# Two helices against a LuxR-type protein from Marinomonas

The target is an HTH luxR-type domain-containing protein from Marinomonas, or possibly one domain of it: MKKIHAIIIERGPLSPKEAAVLRYLCEGYLQKQIALKLFRSQSTVGKHIESISRKLDSHCAAEIVSMSVAMGLVKVEIREQTNTPIKALLIFLIINMLFIQTDGRRPPRPIRTVRISRTIRTQRES

The starting design is a 67-residue minibinder: SRRDAILRLLYSLWRNYFRTRRAIERRYPDEGDEAGIMLLEINEEAFEDIDDFLIRMLDEVDEEEAQ

This is the structural model for those sequences.
């Protein structure tokens, strides 16, 4: 299955968060979906879209995408998406295991039984 | 609920993606290192495929509840 992939070439007048929203807009995601991908509320994403609209002198999502590509802020390309959800999960788990420290040479000490009683009293000052 | 479970999976997936991404970047700090570039791309592709699947499932749940 083919999918649109967008790469931010230059942020231009956009903040890093606005650039992230722009990237997903260029990939064809809806505001609700962008909110889920960024772990933000729809209202927050909406405010970013309004800010992008002002900065790019654009009035709708289609115009935002067209303007961002024309200004050289974004490059879009078609990418083949071939991973099934099961394959993707297996790949993700394997990479996760390769890069998490796995030297469980000893069990962790129960820090909470000793350090908590002393540390909690000290941390109350904050 | 199924909605709450899917949301928890999305959050967990999102958190683990960034943790693993940072671990790859620490292991391969040179941005030109081909092994690091390949691993970052593989990790991102796998994440996006799972994320898209979970978001689609969440949309189906929301549509069923709106009926």
């Amino acid at each position: 299955m083919k999918k649109i992939h967008a790469i931010i070439i230059e942020r231009g007048p956009l903040s890093p968060k606005e650039a992230a929203v722009l990237r997903y807009l260029c990939e064809g995601y809806l505001q609700k979906q962008i909110a889920l991908k960024l772990f933000r509320s729809q209202s927050t994403v909406g405010k970013h879209i309004e800010s992008i609209s002002r900065k790019l002198d654009s009035h709708c999502a289609a115009e935002i995408v067209s303007m961002s590509v024309a200004m050289g802020l974004v490059k879009v390309e078609i990418r083949e998406q071939t991973n099934t959800p099961i394959k993707a999960l297996l790949i993700f788990l394997i990479i996760n295991m390769l890069f998490i420290q796995t030297d469980g040479r000893r069990p962790p000490r129960p820090i909470r039984t000793v350090r908590i009683s002393r540390t909690i009293r000290t941390q109350r000052e904050s | 609920s199924r909605r709450d479970a899917i949301l928890r999976l999305l959050y967990s997936l999102w958190r683990n993606y960034f943790r693993t991404r940072r671990a790859i970047e620490r292991r391969y700090p040179d941005e030109g290192d081909e092994a690091g570039i390949m691993l970052l791309e593989i990790n991102e592709e796998a994440f996006e495929d799972i994320d898209d699947f979970l978001i689609r499932m969440l949309d189906e749940v929301d549509e069923e509840e709106a009926q």

The site has two main regions. One is a largely hydrophobic helical stretch of the target, from Pro85 to Phe99. The other is a more polar patch around the target's Lys32, Leu36, Lys37 and Phe39. Both binder helices reach both regions.

The structures and outcomes described here are computed, not measured, and real binding may differ. Each step makes two mutations in the binder and is compared with the best design so far.

## Along the target's hydrophobic helix

Step 1 makes p.Thr20Gln and p.Asp49Ser, and there is reason to expect weaker binding. Thr20 originally rests on the target's Ile95 and hydrogen-bonds to its Asn96, while Asp49 hydrogen-bonds to its Asn83. A longer glutamine and a shorter serine might each miss those partners, but the variant has no reliable pose to inspect. The starting design stays.

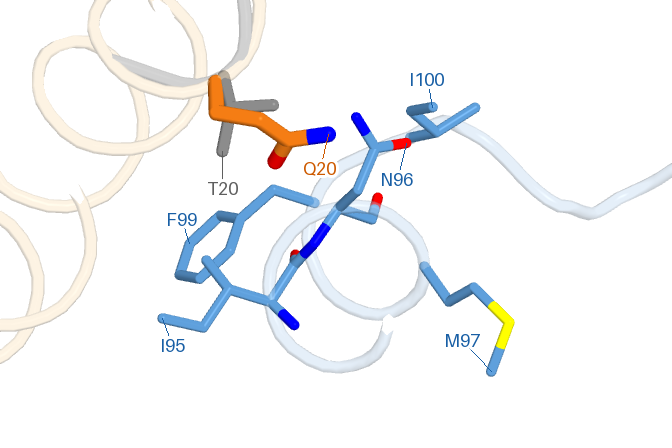
The p.Thr20Gln variant laid onto the earlier pose, with the old side chain gray, the new one orange and target residues, including Ile95 and Asn96, blue. The close-ups each come from a single predicted structure, whose polar contacts are dashed; only those that persist from model to model count as bonds in the text.

In step 2, with p.Asn16Met and p.Asp49Ala, affinity will probably increase. Met16 lies against the target's Phe92 as asparagine did, but is a more hydrophobic partner for the ring. Ala49 gives up the hydrogen bond to the target's Asn83 and only grazes the surface. Elsewhere, binder Arg19 gains a hydrogen bond to target Asn96, and binder Asn43 eases off target Ile95. Both mutations are kept.

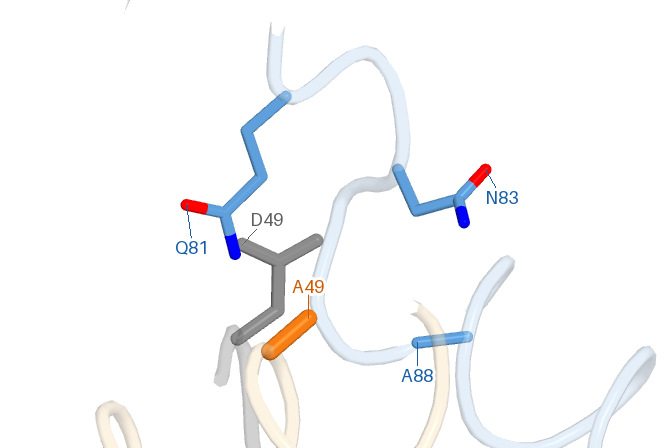
p.Asp49Ala beside the target's Gln81, Asn83 and Ala88.

Should the binder carry p.Asn43Leu and p.Ile55Val, as in step 3, its predicted affinity falls sharply. Before the change, Asn43 skims the target's Phe92 and Ile95, and Ile55 sits against its Gln33, Leu36 and Lys37. Valine offers one carbon less for that packing, but without a dependable pose the two effects cannot be separated. Neither is kept.

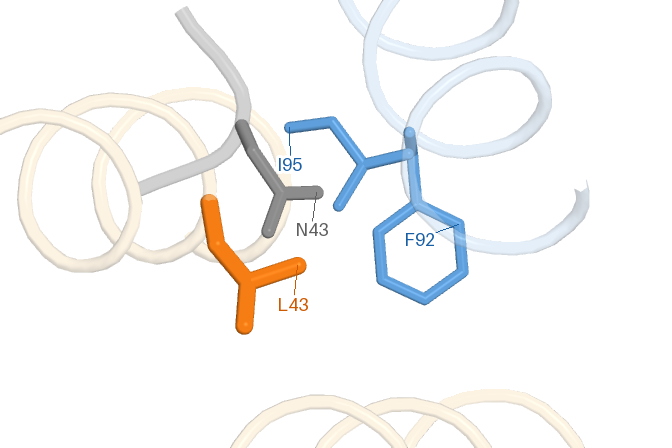
p.Asn43Leu beside the target's Phe92 and Ile95.

In step 4, the binder with p.Ala23Lys and p.Phe47Leu is predicted to fall far short of the best design so far. Ala23 normally touches the target's Phe99, and Phe47 its Phe92. Lysine brings length and charge to a nonpolar contact, while leucine removes an aromatic ring. Either could explain the uncertain placement of this variant, which is dropped.

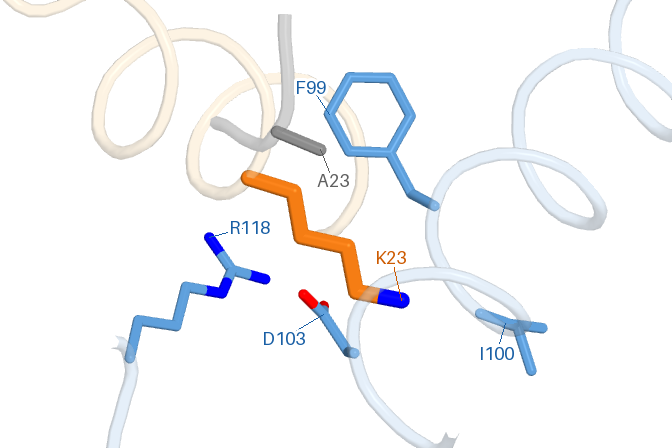
p.Ala23Lys near the target's Phe99, Ile100 and Asp103.

## Around the target's Lys37

Step 5 introduces p.Trp14His and p.Asp59Glu, and we can expect stronger binding. The smaller His14 keeps tryptophan's contact with the target's Phe39 and also leans on its Lys37. Glu59 retains a hydrogen bond to target Gln33 but loses the salt bridge to target Lys32. The pose shifts: binder Met16 reaches target Asn96 as binder Arg19 lets go, and binder Glu45 hydrogen-bonds to the backbone of target Thr82. The benefit may come from this resettling. Both mutations are carried forward.

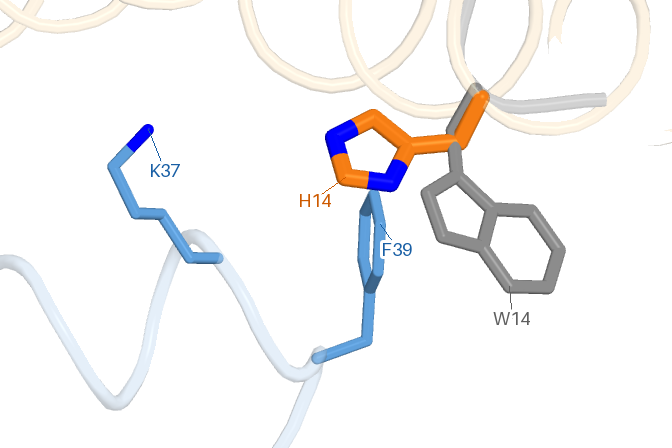
p.Trp14His beside the target's Lys37 and Phe39, with the old binder laid onto the new pose.

With p.Glu44Asn and p.Asp51Trp in step 6, affinity will probably drop steeply. Glu44 only brushes the target's His5 and Arg79, whereas Asp51 forms a salt bridge with its Lys37. No trustworthy pose emerges, but trading that charge pair for a bulky neutral ring seems the likelier cause. The pair is discarded.

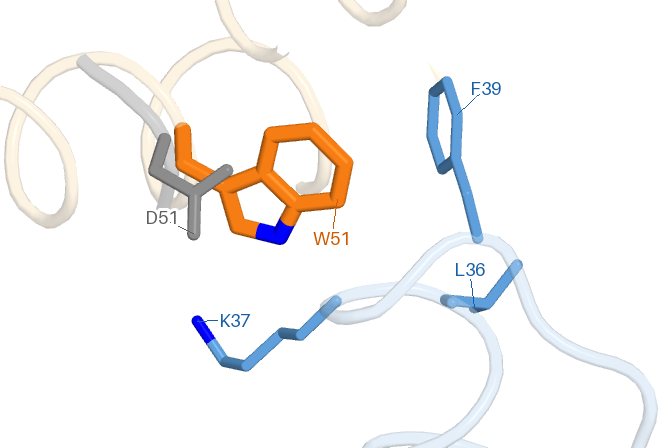
p.Asp51Trp near the target's Leu36, Lys37 and Phe39.

## The binder's second helix and its neighbors

If the binder carries p.Ile24Leu and p.Ile50Phe, as in step 7, its modelled affinity falls. Leu24 preserves the contact with the target's Phe99. Ile50 fits against the target's Ala88, Leu89 and Phe92, but Phe50 trades Phe92 for Pro85. The binder shifts, its Leu39 leaving target Phe99 and its Glu45 losing the backbone hydrogen bond. The ring may fit this spot poorly. Neither mutation stays.

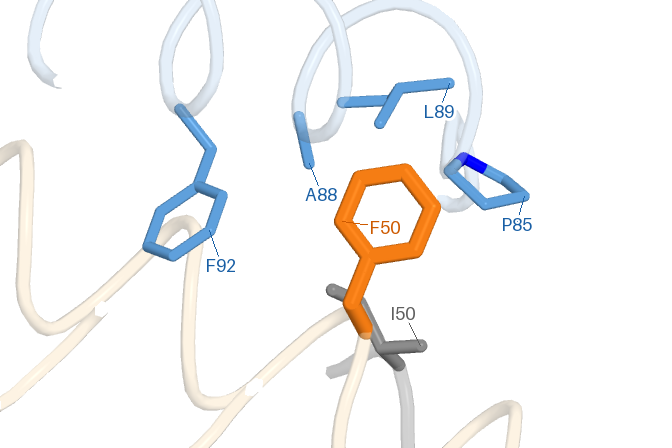
p.Ile50Phe among the target's Pro85, Ala88, Leu89 and Phe92.

In step 8, the binder with p.Asp30Asn and p.Asn43Leu is predicted to outbind the best design so far. Position 30, in the loop, has no lasting target contact either way. Asn43 by now rests on the target's Ile95, and Leu43 adds its Phe92, plausibly a better match for two hydrophobic neighbors. This points toward p.Ile55Val as the trouble in step 3, although the surrounding design has changed. Both new mutations are adopted.

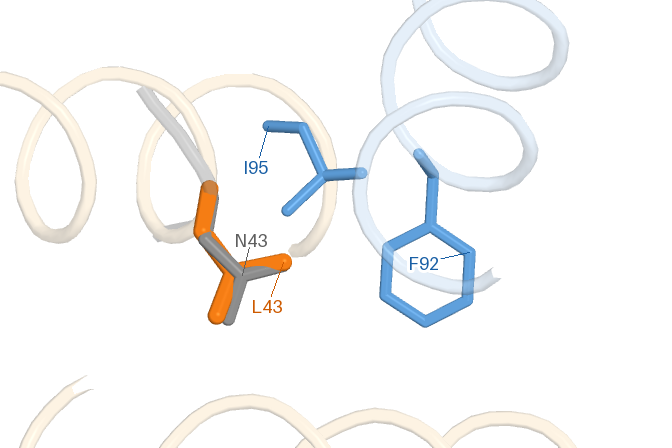
p.Asn43Leu beside the target's Phe92 and Ile95, with the old binder laid onto the new pose.

Step 9 brings p.Glu44Pro and p.Asp51Glu, and there is reason to expect neither stronger nor weaker binding. Position 44 has no steady target contact before or after. Glu51 keeps the salt bridge to the target's Lys37 and also packs against it, suggesting that charge matters more here than length. Binder Thr20 and Leu39 gain contacts with target Phe99 and Ile95, respectively, to no evident benefit. The best design so far stands.

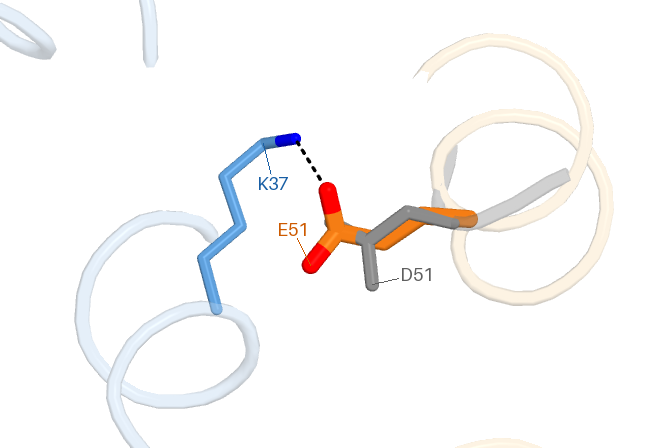
p.Asp51Glu beside the target's Lys37.

Given p.Ala46Arg and p.Ala49Gly in step 10, affinity will probably decrease greatly. Ala46 nestles among the target's Ala88, Ile91 and Phe92, where a long, charged arginine is unlikely to fit. Ala49 has little contact to lose, but glycine tends to destabilize helices. The variant cannot be placed with confidence and is set aside.

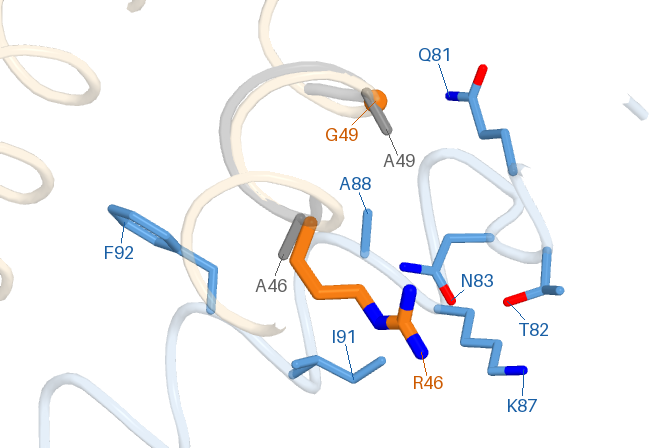
p.Ala46Arg and p.Ala49Gly laid onto the earlier pose, near the target's Asn83, Ala88, Ile91 and Phe92.

Should the binder take on p.Glu45Asn and p.Phe53Ile in step 11, its expected affinity declines. The shorter Asn45 loses glutamate's hydrogen bond to the backbone of target Thr82. Ile53 still meets the target's Pro85, though without the flat aromatic face that often suits a proline ring. The pose moves, and neither mutation is retained.

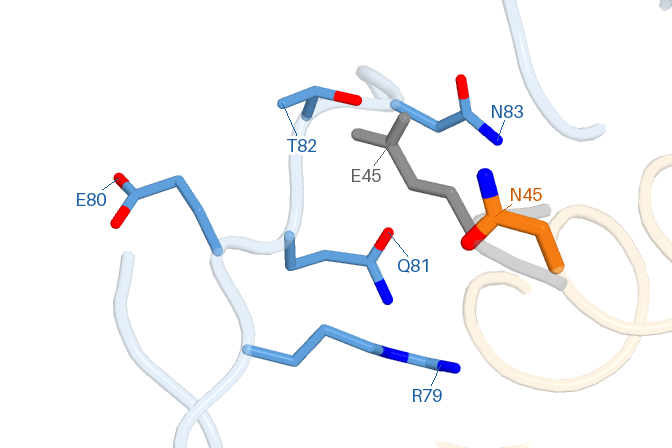
p.Glu45Asn beside the target's Arg79 through Asn83.

In step 12, the binder with p.Met16Thr and p.Ile50Trp is predicted to badly underperform the best design so far. Threonine has less reach than Met16, which spans the target's Phe92 and Asn96. Tryptophan is bulkier still than the phenylalanine tried in Ile50's place, so crowding is plausible, though there is no credible pose to confirm it. Both are dropped.

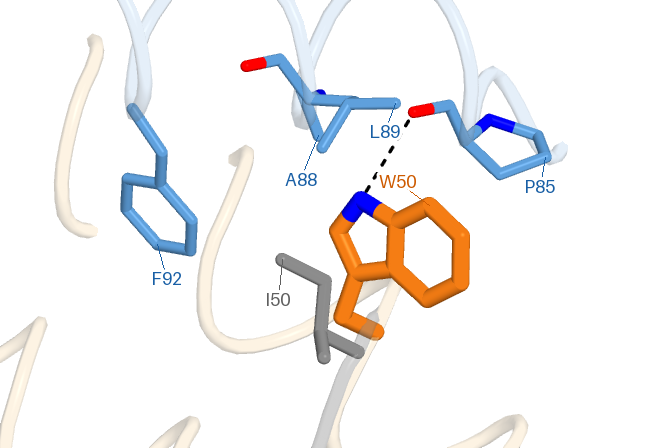
p.Ile50Trp among the target's Pro85, Ala88, Leu89 and Phe92.

Step 13 pairs p.Ala23His with p.Ile50Gln, and we should expect much weaker binding. His23 still touches the target's Phe99, but polar Gln50 makes only glancing contact where isoleucine sat firmly. The binder shifts, and its Ile42 and Leu43 both leave target Ile95, while its Glu59 gains packing on target Gln33. Position 50 seems to need hydrophobicity as well as the proper size. The pair is not kept.

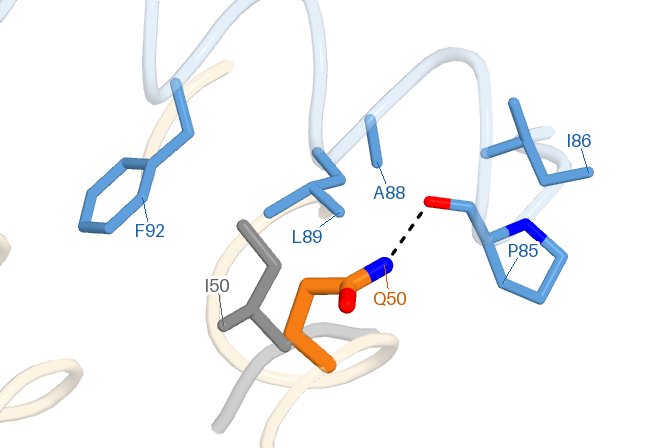
p.Ile50Gln near the target's Pro85, Ala88, Leu89 and Phe92.

## The target's aromatic rings and the nearby rim

With p.Leu10Met and p.Phe47Tyr in step 14, affinity will probably rise. Leu10 hardly reaches the target's Phe39, whereas the longer, flexible Met10 settles against it. Tyr47 preserves the aromatic contact with the target's Phe92. The added packing is a plausible explanation, but the pose also shifts, so credit belongs to the pair. Both are carried forward.

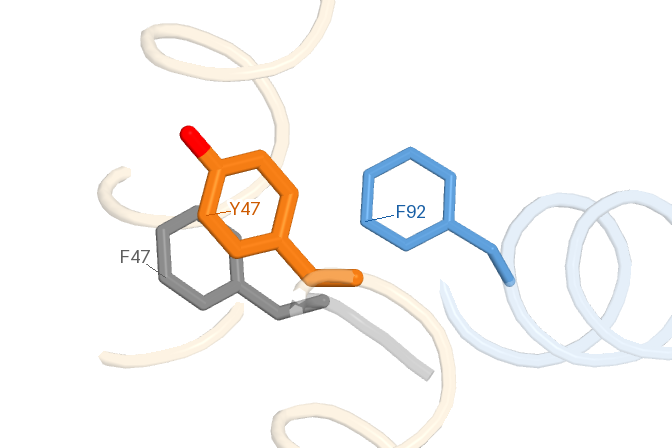
p.Phe47Tyr beside the target's Phe92.

If the binder carries p.Tyr11Arg and p.Thr20Ala, as in step 15, its predicted affinity holds about steady. Arg11 takes over tyrosine's contact with the target's Phe39. Ala20 loses threonine's packing on target Ile95 and hydrogen bond to target Asn96, while binder Arg19 gains contact with target Ile100. That hydrogen bond may be dispensable, or its loss may be offset. The best design so far is unchanged.

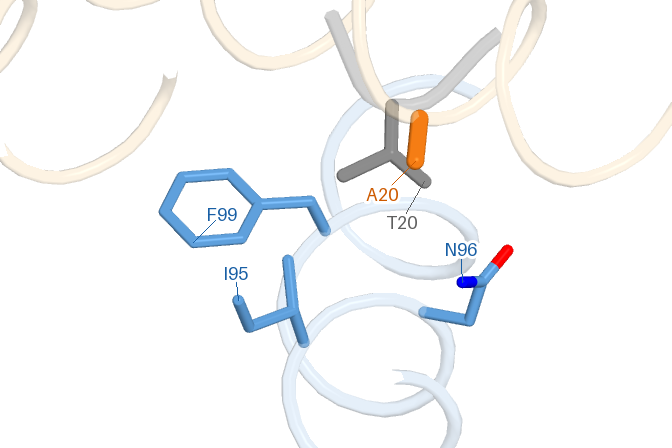
p.Thr20Ala near the target's Ile95, Asn96 and Phe99.

In step 16, the binder with p.Arg22Glu and p.Ala23Phe is expected to trail the best design so far by a wide margin. Position 22 stays clear of the target, although its charge reverses. Phe23 touches the target's Phe99 as alanine did, but binder Arg27 loses that ring and binder Thr20 loses target Ile95. As with lysine and histidine, a larger residue at 23 may hold the helix away. Neither mutation is adopted.

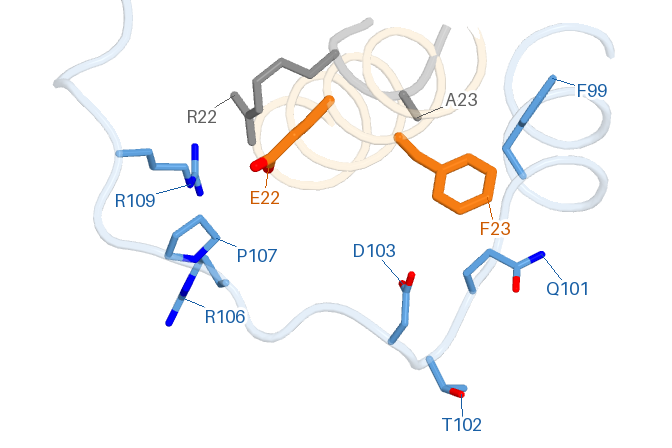
p.Ala23Phe and p.Arg22Glu near the target's Phe99, Asp103, Arg106 and Arg109.

Step 17 combines p.Ala49Ser and p.Asp51Trp, and there is reason to expect far weaker binding. Ser49 gains a hydrogen bond to the target's Gln81. Trp51 lies on its Leu36 and Lys37, but the salt bridge is gone. The pose shifts, taking binder Met10 off target Phe39 and binder Ile55 off target Lys37. As in step 6, losing the acid at 51 is a likely cause, and the pair is dropped.

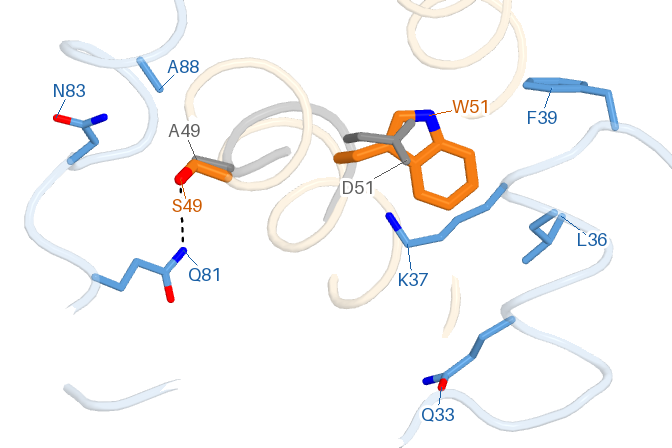
p.Asp51Trp and p.Ala49Ser with the target's Leu36, Lys37, Gln81 and Asn83.

## What this target wants from a binder

The best design overall comes from step 14 and combines the mutations of steps 2, 5, 8 and 14. It has a confidently modelled interface and is predicted to bind far better than the start: SRRDAILRLMYSLHRMYFRTRRAIERRYPNEGDEAGIMLLEILEEAYEAIDDFLIRMLEEVDEEEAQ

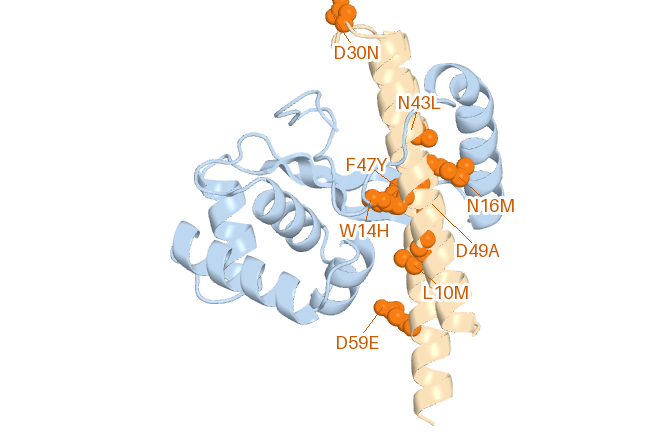
The whole final complex, with the target pale blue, the binder pale orange and side chains that differ from the start shown as orange spheres.

Mutations always come in pairs here, so lessons about single positions are inferences. The predictions favor close hydrophobic packing around the target's Phe92, supplied by binder Met16, Leu43, Ile50 and an aromatic residue at 47. They favor small alanines at binder positions 23 and 46, facing the target's Phe99 and Ala88, and alanine at 49.

Around the target's Lys37, they favor an acid at binder position 51, either aspartate or glutamate, with Ile55 packed alongside and Met10 and His14 against the target's Phe39. Binder Glu45 and Phe53 also seem worth keeping, while positions 11, 20 and 44 tolerate some change.

The predictions argue against large side chains at binder positions 23 and 46, aromatic or polar replacements for Ile50, and tryptophan at 51. Against this target, a well-fitting side chain appears to be worth more than a bigger one.